User: The target is UDP-N-acetylglucosamine 2-epimerase from a hydrothermal vent metagenome, possibly just one domain of it.

Target sequence: MLGPVRQEVLSGYSNKSKFDKLNTKLKYFEDTQIVDDDYVQAATFSNTCRSKGVQGSHIDFLICAVAFRLKSEIFTTDNDFSYYEKHIPIQLFKM

Starting antibody Fv, with each chain numbered sequentially: VH: EVKLEESGGGLVQPGGSMKLSCAASGFDVSRSFMDWVRQSPEKGLEWVAEIRRLTNEIAIHYAESVKGRFTVSRDDSKSSVYLQMNSLRAEDTGIYYCSGNLFDYWGQGTLVTVSA VL: QVVLTQSPGIMSASPGEKVTITCSASSSNGLIYWFQQKPGTSPKLWIYSIFYKASGVPARFRGSGSGTSYSLTISRMEAEDAATYYCQQLKDGLRTFGGGTKLEIK

Backbone model:
Amino acid sequence: MLGPVRQEVLSGYSNKSKFDKLNTKLKYFEDTQIVDDDYVQAATFSNTCRSKGVQGSHIDFLICAVAFRLKSEIFTTDNDFSYYEKHIPIQLFKM
Amino acid sequence: EVKLEESGGGLVQPGGSMKLSCAASGFDVSRSFMDWVRQSPEKGLEWVAEIRRLTNEIAIHYAESVKGRFTVSRDDSKSSVYLQMNSLRAEDTGIYYCSGNLFDYWGQGTLVTVSA
Amino acid sequence: QVVLTQSPGIMSASPGEKVTITCSASSSNGLIYWFQQKPGTSPKLWIYSIFYKASGVPARFRGSGSGTSYSLTISRMEAEDAATYYCQQLKDGLRTFGGGTKLEIK
Repeated sequence: MLGPVRQEVLSGYSNKSKFDKLNTKLKYFEDTQIVDDDYVQAATFSNTCRSKGVQGSHIDFLICAVAFRLKSEIFTTDNDFSYYEKHIPIQLFKM
Repeated sequence: EVKLEESGGGLVQPGGSMKLSCAASGFDVSRSFMDWVRQSPEKGLEWVAEIRRLTNEIAIHYAESVKGRFTVSRDDSKSSVYLQMNSLRAEDTGIYYCSGNLFDYWGQGTLVTVSA
Repeated sequence: QVVLTQSPGIMSASPGEKVTITCSASSSNGLIYWFQQKPGTSPKLWIYSIFYKASGVPARFRGSGSGTSYSLTISRMEAEDAATYYCQQLKDGLRTFGGGTKLEIK
């Protein structure tokens, strides 16, 4: 198993619209391969967070599942991930 | 090479106290999930405690059976995790393992015997 | 209050035989891990979060399940697979181990 690998979700220096935020998140996957089990894992993470009153997008939980599989940190400016990490075993990059 | 080494186990009377240490090398303890797991013939494997860093806080969880009696802590400058055990009971007897990086790494364990 | 029930408690399998070990949880929406332990050694992480194989785990192992029912499957038993296997559920920051399944080669 690889040690921790920092993953960057390039937010850029602007989150001016919903489209730009989504496009930035989709770019995370350009550098990583998604496996079929990641979709099931993302659903499990979503259910876990929802049972605690924390909702998020499908792409957010897919990012969480891939990062969890790779044992890597998530680098993001999206504060929603700080709520996810309280309930699922992801790691966020700290500066 | 990753290494975890537990120490501090031994014989203690019921009601007594003991502190276990886990010295780590080869990975960054401060960025890892660190857990204590114990094992006995009667109960098998039993998770005891977790310590990990979140964005804005340090998260610590305890098994209900040890809550209020055990305290997990860490010293990042020494790459070490500790388990302070107070008010020990016979059912706390077992081999105590330190585990790191979400159970990727395990020490060899240290034996704790709680007996009158 | 989570209870994990592993079944069977002990089993034997011949080389090449398919093996299925089950783990039943009293509560859903948890994450299931699997551990392998051989006598005189520390446990090893085998499957993490239902599906993912830990480093070095042979391709013949597969984790599966959902809700309250989970399985660890060996497609073709080998002698080195003889060990005790434990499931563990992570839910609400708490972890609970099952009682273990001892798998013997025959």

Advisor: All structures and binding changes here are computer predictions, not laboratory measurements.

User: The first candidate pairs heavy-chain L54V in CDR-H2 with light-chain L31V in CDR-L1. How does it fare?

Advisor: It is a poorer predicted binder than the starting design. Heavy-chain L54 lies against target E85 and K86, with a backbone hydrogen bond to K94, while light-chain L31 rests on target F45 and P89. The shorter valines may not reach these surfaces, but the candidate cannot be placed reliably on the target, and neither substitution can be singled out.

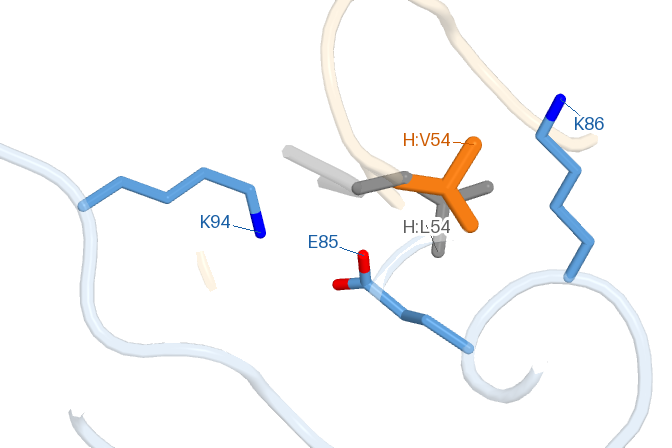
Heavy-chain L54V near target E85, K86 and K94, with the old side chain gray, the new one orange and target residues blue. These views use one predicted model apiece and draw its polar contacts as dashes; the description keeps to bonds found in a majority of the models.

User: What about heavy-chain R52K, in CDR-H2?

Advisor: Predicted binding is essentially unchanged, so the starting design remains the current lead. Arginine hydrogen-bonds to the backbone of target E85 and I90, whereas lysine keeps only the I90 bond. Heavy-chain F33 also loses touch with target Q91, and heavy-chain L102 with F68. The interface appears to tolerate these losses.

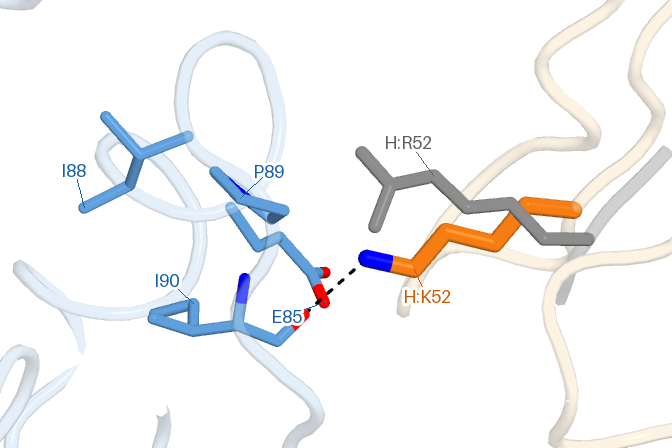
Heavy-chain R52K beside target E85, I88, P89 and I90.

User: And light-chain S49I, in CDR-L2?

Advisor: That is a large predicted loss. The serine hydrogen-bonds to target Q41 and sits against F68, both in helices. Isoleucine has no hydroxyl and needs more room, which may explain the result, though its modelled placement is too uncertain to show new contacts.

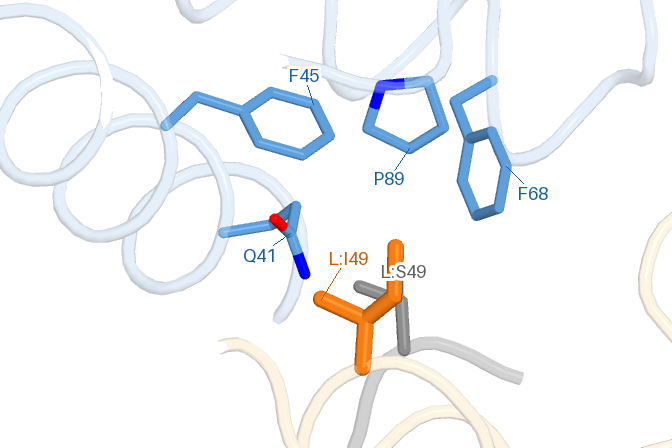
Light-chain S49I among target Q41, F45, F68 and P89.

User: What does heavy-chain F33W do in CDR-H1?

Advisor: It is computed to be about neutral and is not kept. Tryptophan covers target P89 and Q91 as phenylalanine does, while heavy-chain R52 loses its bond to the backbone of target I90. Either aromatic ring seems to serve.

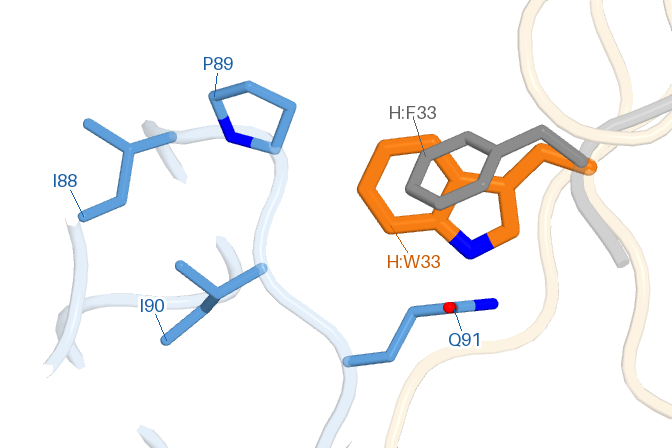
Heavy-chain F33W next to target I88, P89, I90 and Q91.

User: How does heavy-chain D104I, in CDR-H3, compare?

Advisor: It is expected to hurt badly. The aspartate forms a salt bridge with target K71, which an uncharged isoleucine cannot do. No dependable binding pose emerges, so the lost charge pair is a likely explanation rather than a demonstrated one.

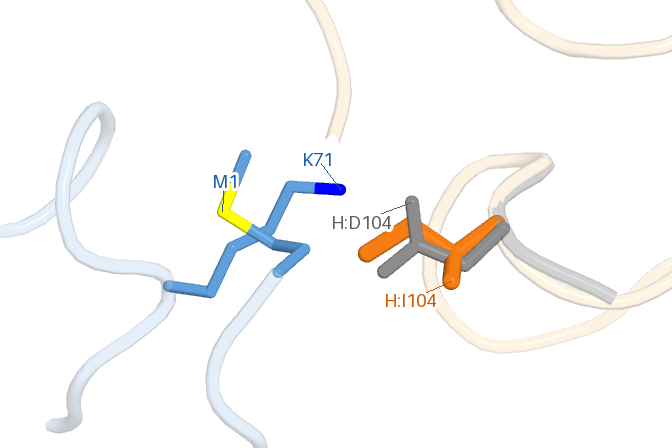
Heavy-chain D104I laid onto the earlier design's pose, with target M1 and K71.

User: What happens with heavy-chain T55Y, in CDR-H2?

Advisor: This is a predicted gain, and it becomes the current lead. Threonine hydrogen-bonds to target E85 through both its side chain and its backbone. Tyrosine keeps the backbone bond, adds another to target K94, and lays its ring against L92 and K94. Elsewhere, heavy-chain R53 gains a salt bridge with target E73 and a bond to the backbone of L92, and light-chain L90 meets target P89. The ring probably helps by covering nonpolar surface that threonine cannot reach.

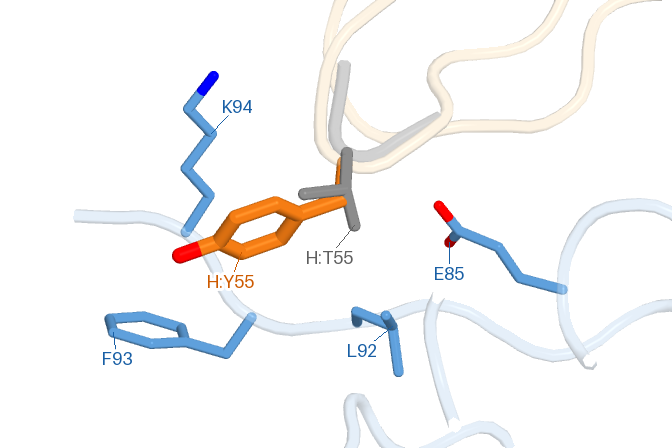
Heavy-chain T55Y alongside target E85, L92, F93 and K94.

User: With Y55 in place, what about heavy-chain L102Q in CDR-H3?

Advisor: The candidate is a much better predicted binder and takes over as the current lead. Leucine leans on target F68, whereas glutamine hydrogen-bonds to the backbone of target P89. Proline has no backbone NH, so the partner is its carbonyl oxygen. Satisfying that oxygen appears to be worth more than nonpolar contact with F68.

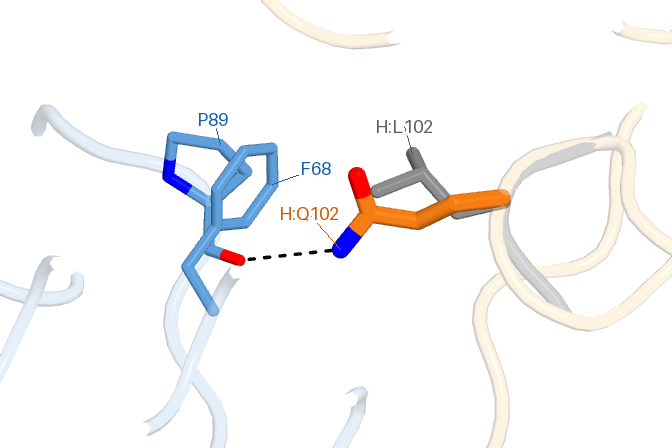
Heavy-chain L102Q with target F68 and P89.

User: Does light-chain R95Y, in CDR-L3, make a difference?

Advisor: Hardly any is predicted, and R95 stays. Neither arginine nor tyrosine makes lasting contact with the target here, which fits the flat result.

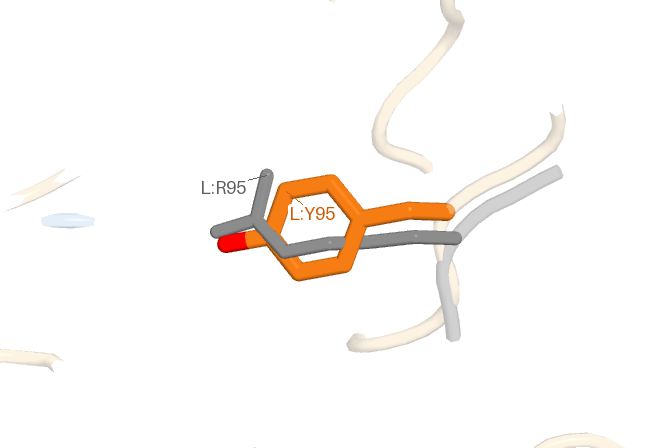
Light-chain R95Y, with no target residue close enough to draw.

User: Suppose heavy-chain R31L in CDR-H1 is combined with light-chain D92E in CDR-L3?

Advisor: The pair is computed to be strongly unfavorable. In the current lead, heavy-chain R31 makes a salt bridge with target E73 and hydrogen bonds involving the backbone at target Q91 and K94. Light-chain D92 pairs with target K52. Leucine removes a charge, while glutamate keeps one but lengthens its reach. R31L looks the more disruptive on chemical grounds, but the substitutions come together and the resulting pose is unreliable.

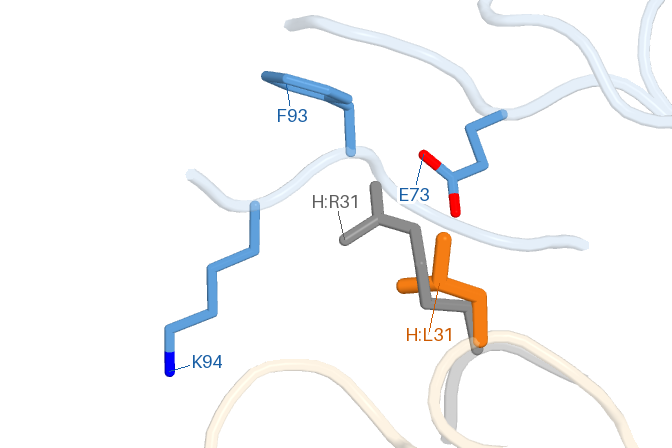
Heavy-chain R31L overlaid on the earlier design's pose, with target E73, F93 and K94.

User: And heavy-chain Y55D together with light-chain Y52Q, in CDR-L2?

Advisor: Together they give a large predicted loss. Heavy-chain D55 keeps the backbone bond to target E85 and forms a salt bridge with K94, but gives up the backbone bond to K94 and the ring's contact with L92 and K94. Heavy-chain R52 trades its bond to the backbone of target E85 for a salt bridge with that residue. Light-chain Y52 spreads across target D37, Q41, F68 and R69 and hydrogen-bonds to D38, whereas glutamine only bonds to Q41. The new salt bridges apparently cannot replace the lost aromatic surface, though each tyrosine's share is unknown.

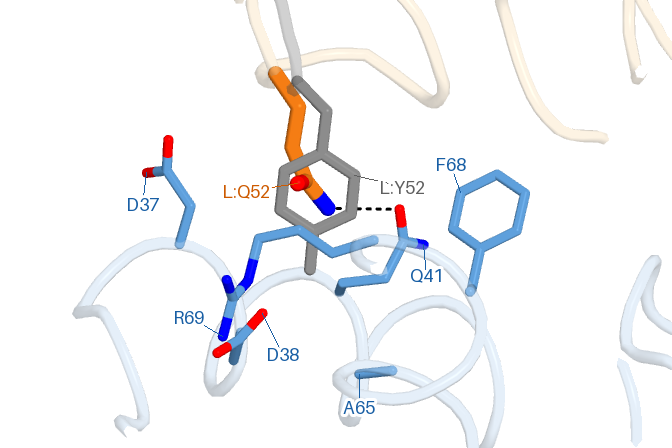
Light-chain Y52Q amid target D37, D38, Q41, A65, F68 and R69.

User: How about Y55F and Q102M, both in the heavy chain?

Advisor: This combination is expected to hurt. F55 reproduces the tyrosine's contacts with target E85, L92 and K94. M102 gives up the bond to the backbone of target P89 and settles against F68 and K71. That makes position 102 the likelier cause, although the candidate does not isolate it.

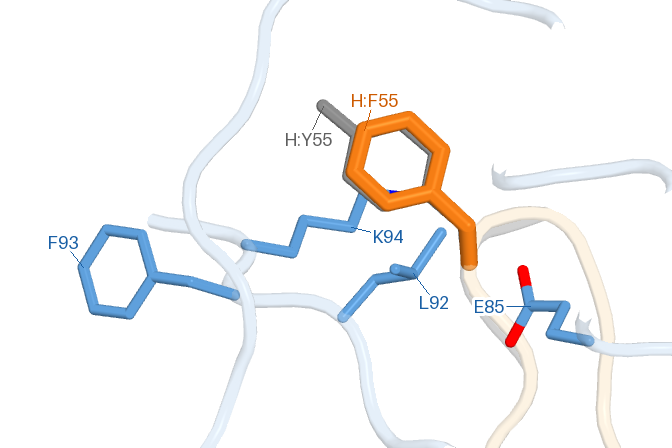
Heavy-chain Y55F near target E85, L92, F93 and K94.

User: What is the effect of Y48F in the light-chain framework?

Advisor: Computed binding stays about level, and the current lead is retained. Both rings rest on target F68, R69 and K71. Only the tyrosine's hydrogen bond to the backbone of R69 disappears, suggesting that its hydroxyl adds little.

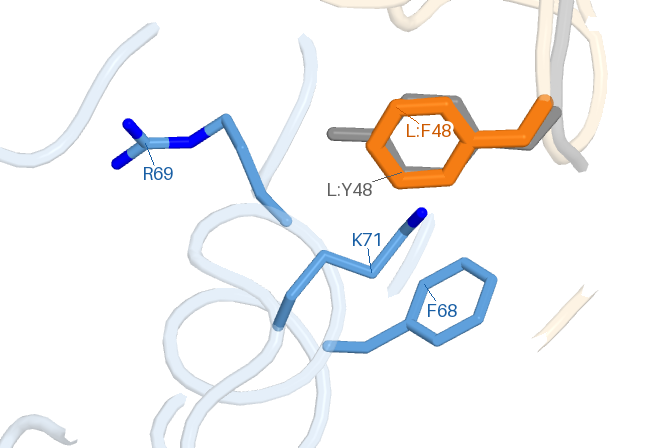
Light-chain Y48F against target F68, R69 and K71.

User: What does heavy-chain Q102I give?

Advisor: A far poorer predicted binder. Isoleucine contacts target F68 and cannot hydrogen-bond to the backbone of P89. Heavy-chain D104 gains some packing against target K71, without making up the difference. Leucine, methionine and isoleucine all sit on F68 and all appear in designs that trail the glutamine version, which points to the hydrogen bond as the useful feature.

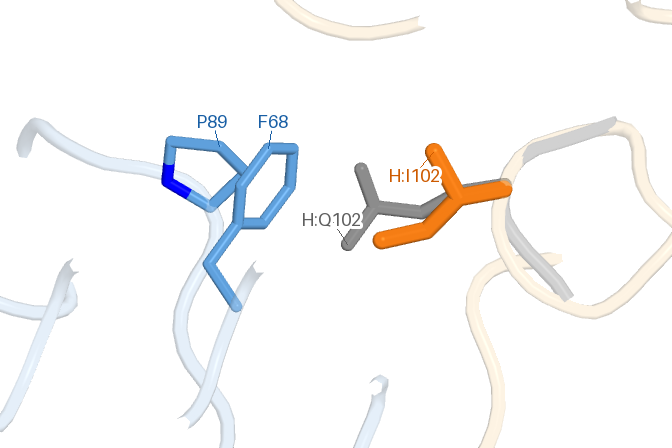
Heavy-chain Q102I beside target F68 and P89.

User: And light-chain Y33K, in CDR-L1?

Advisor: It is computed to be very unfavorable. Tyrosine only grazes target F68 and P89, and lysine just brushes F68, so the contacts do not explain a loss this large. The ring may support neighboring binder residues, or a charge may be costly beside this nonpolar patch.

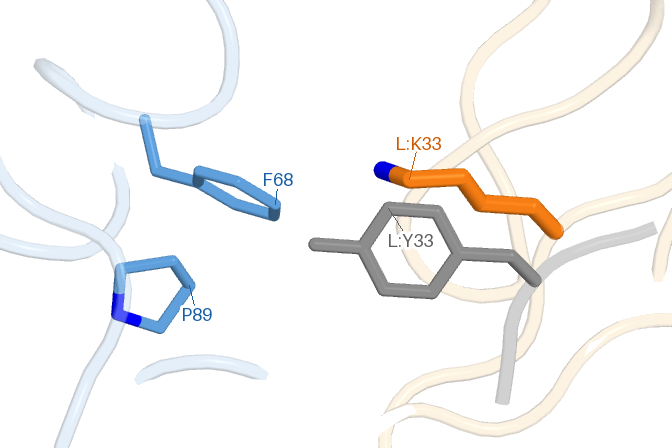
Light-chain Y33K close to target F68 and P89.

User: What about light-chain I50P in CDR-L2 with light-chain G93N in CDR-L3?

Advisor: The pair is expected to help and becomes the current lead. Neither original residue holds a steady contact with the target. P50 now nestles against target V40 and Q41, and N93 hydrogen-bonds to the backbone of target K86. Light-chain L31 also reaches target T44, while light-chain F51 and Y52 let go of target V40 and Q41, respectively. Proline may also stiffen its loop, but the gain cannot be assigned to either substitution alone.

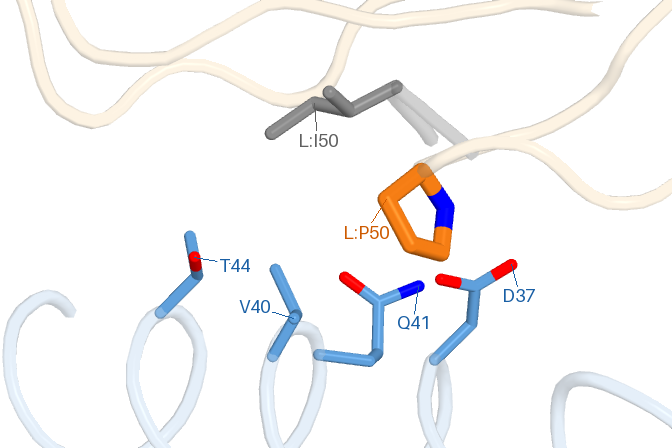
Light-chain I50P facing target D37, V40, Q41 and T44.

User: Where does that leave the design?

Advisor: This candidate is the best overall, a much better predicted binder than the starting design, with a confidently modelled interface. It carries heavy-chain T55Y and L102Q and light-chain I50P and G93N.

Final sequence: VH: EVKLEESGGGLVQPGGSMKLSCAASGFDVSRSFMDWVRQSPEKGLEWVAEIRRLYNEIAIHYAESVKGRFTVSRDDSKSSVYLQMNSLRAEDTGIYYCSGNQFDYWGQGTLVTVSA VL: QVVLTQSPGIMSASPGEKVTITCSASSSNGLIYWFQQKPGTSPKLWIYSPFYKASGVPARFRGSGSGTSYSLTISRMEAEDAATYYCQQLKDNLRTFGGGTKLEIK

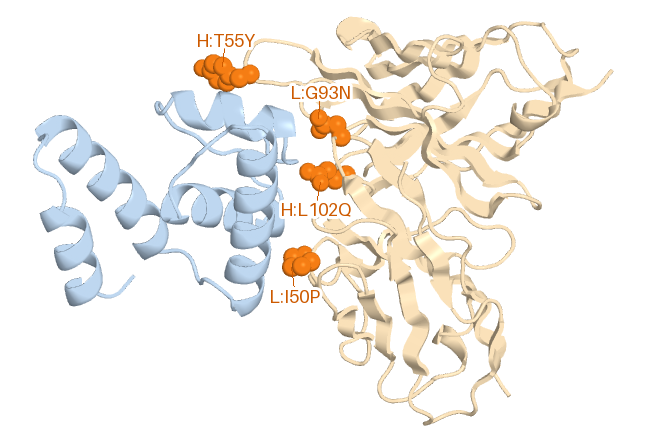
The whole final complex, with the target pale blue, the binder pale orange and side chains that differ from the start as orange spheres.

User: What does this target want from a binder?

Advisor: Along the target's stretch from E85 to K94, the predictions favor backbone hydrogen bonds combined with aromatic packing. The clearest preferences are glutamine at heavy-chain 102, bonding to target P89, and an aromatic ring at heavy-chain 55, over target L92 and K94. Heavy-chain 33 accepts phenylalanine or tryptophan, and heavy-chain 52 arginine or lysine.

Around target Q41 and F68, they favor a small polar serine at light-chain 49 and an aromatic ring at light-chain 48, with tyrosine kept at light-chain 33. The light chain's Y52, P50 and N93, and the leucines at light-chain 31 and heavy-chain 54, are supported only by paired substitutions.

The favored designs also match the target's charges. Heavy-chain D104 pairs with K71 and, with less direct evidence of their importance, heavy-chain R31 and R53 pair with E73 and light-chain D92 with K52.

The predictions argue against hydrophobic residues at heavy-chain 102, isoleucine at heavy-chain 104 or light-chain 49, lysine at light-chain 33, and giving up the rings at heavy-chain 55 and light-chain 52 together for small polar groups.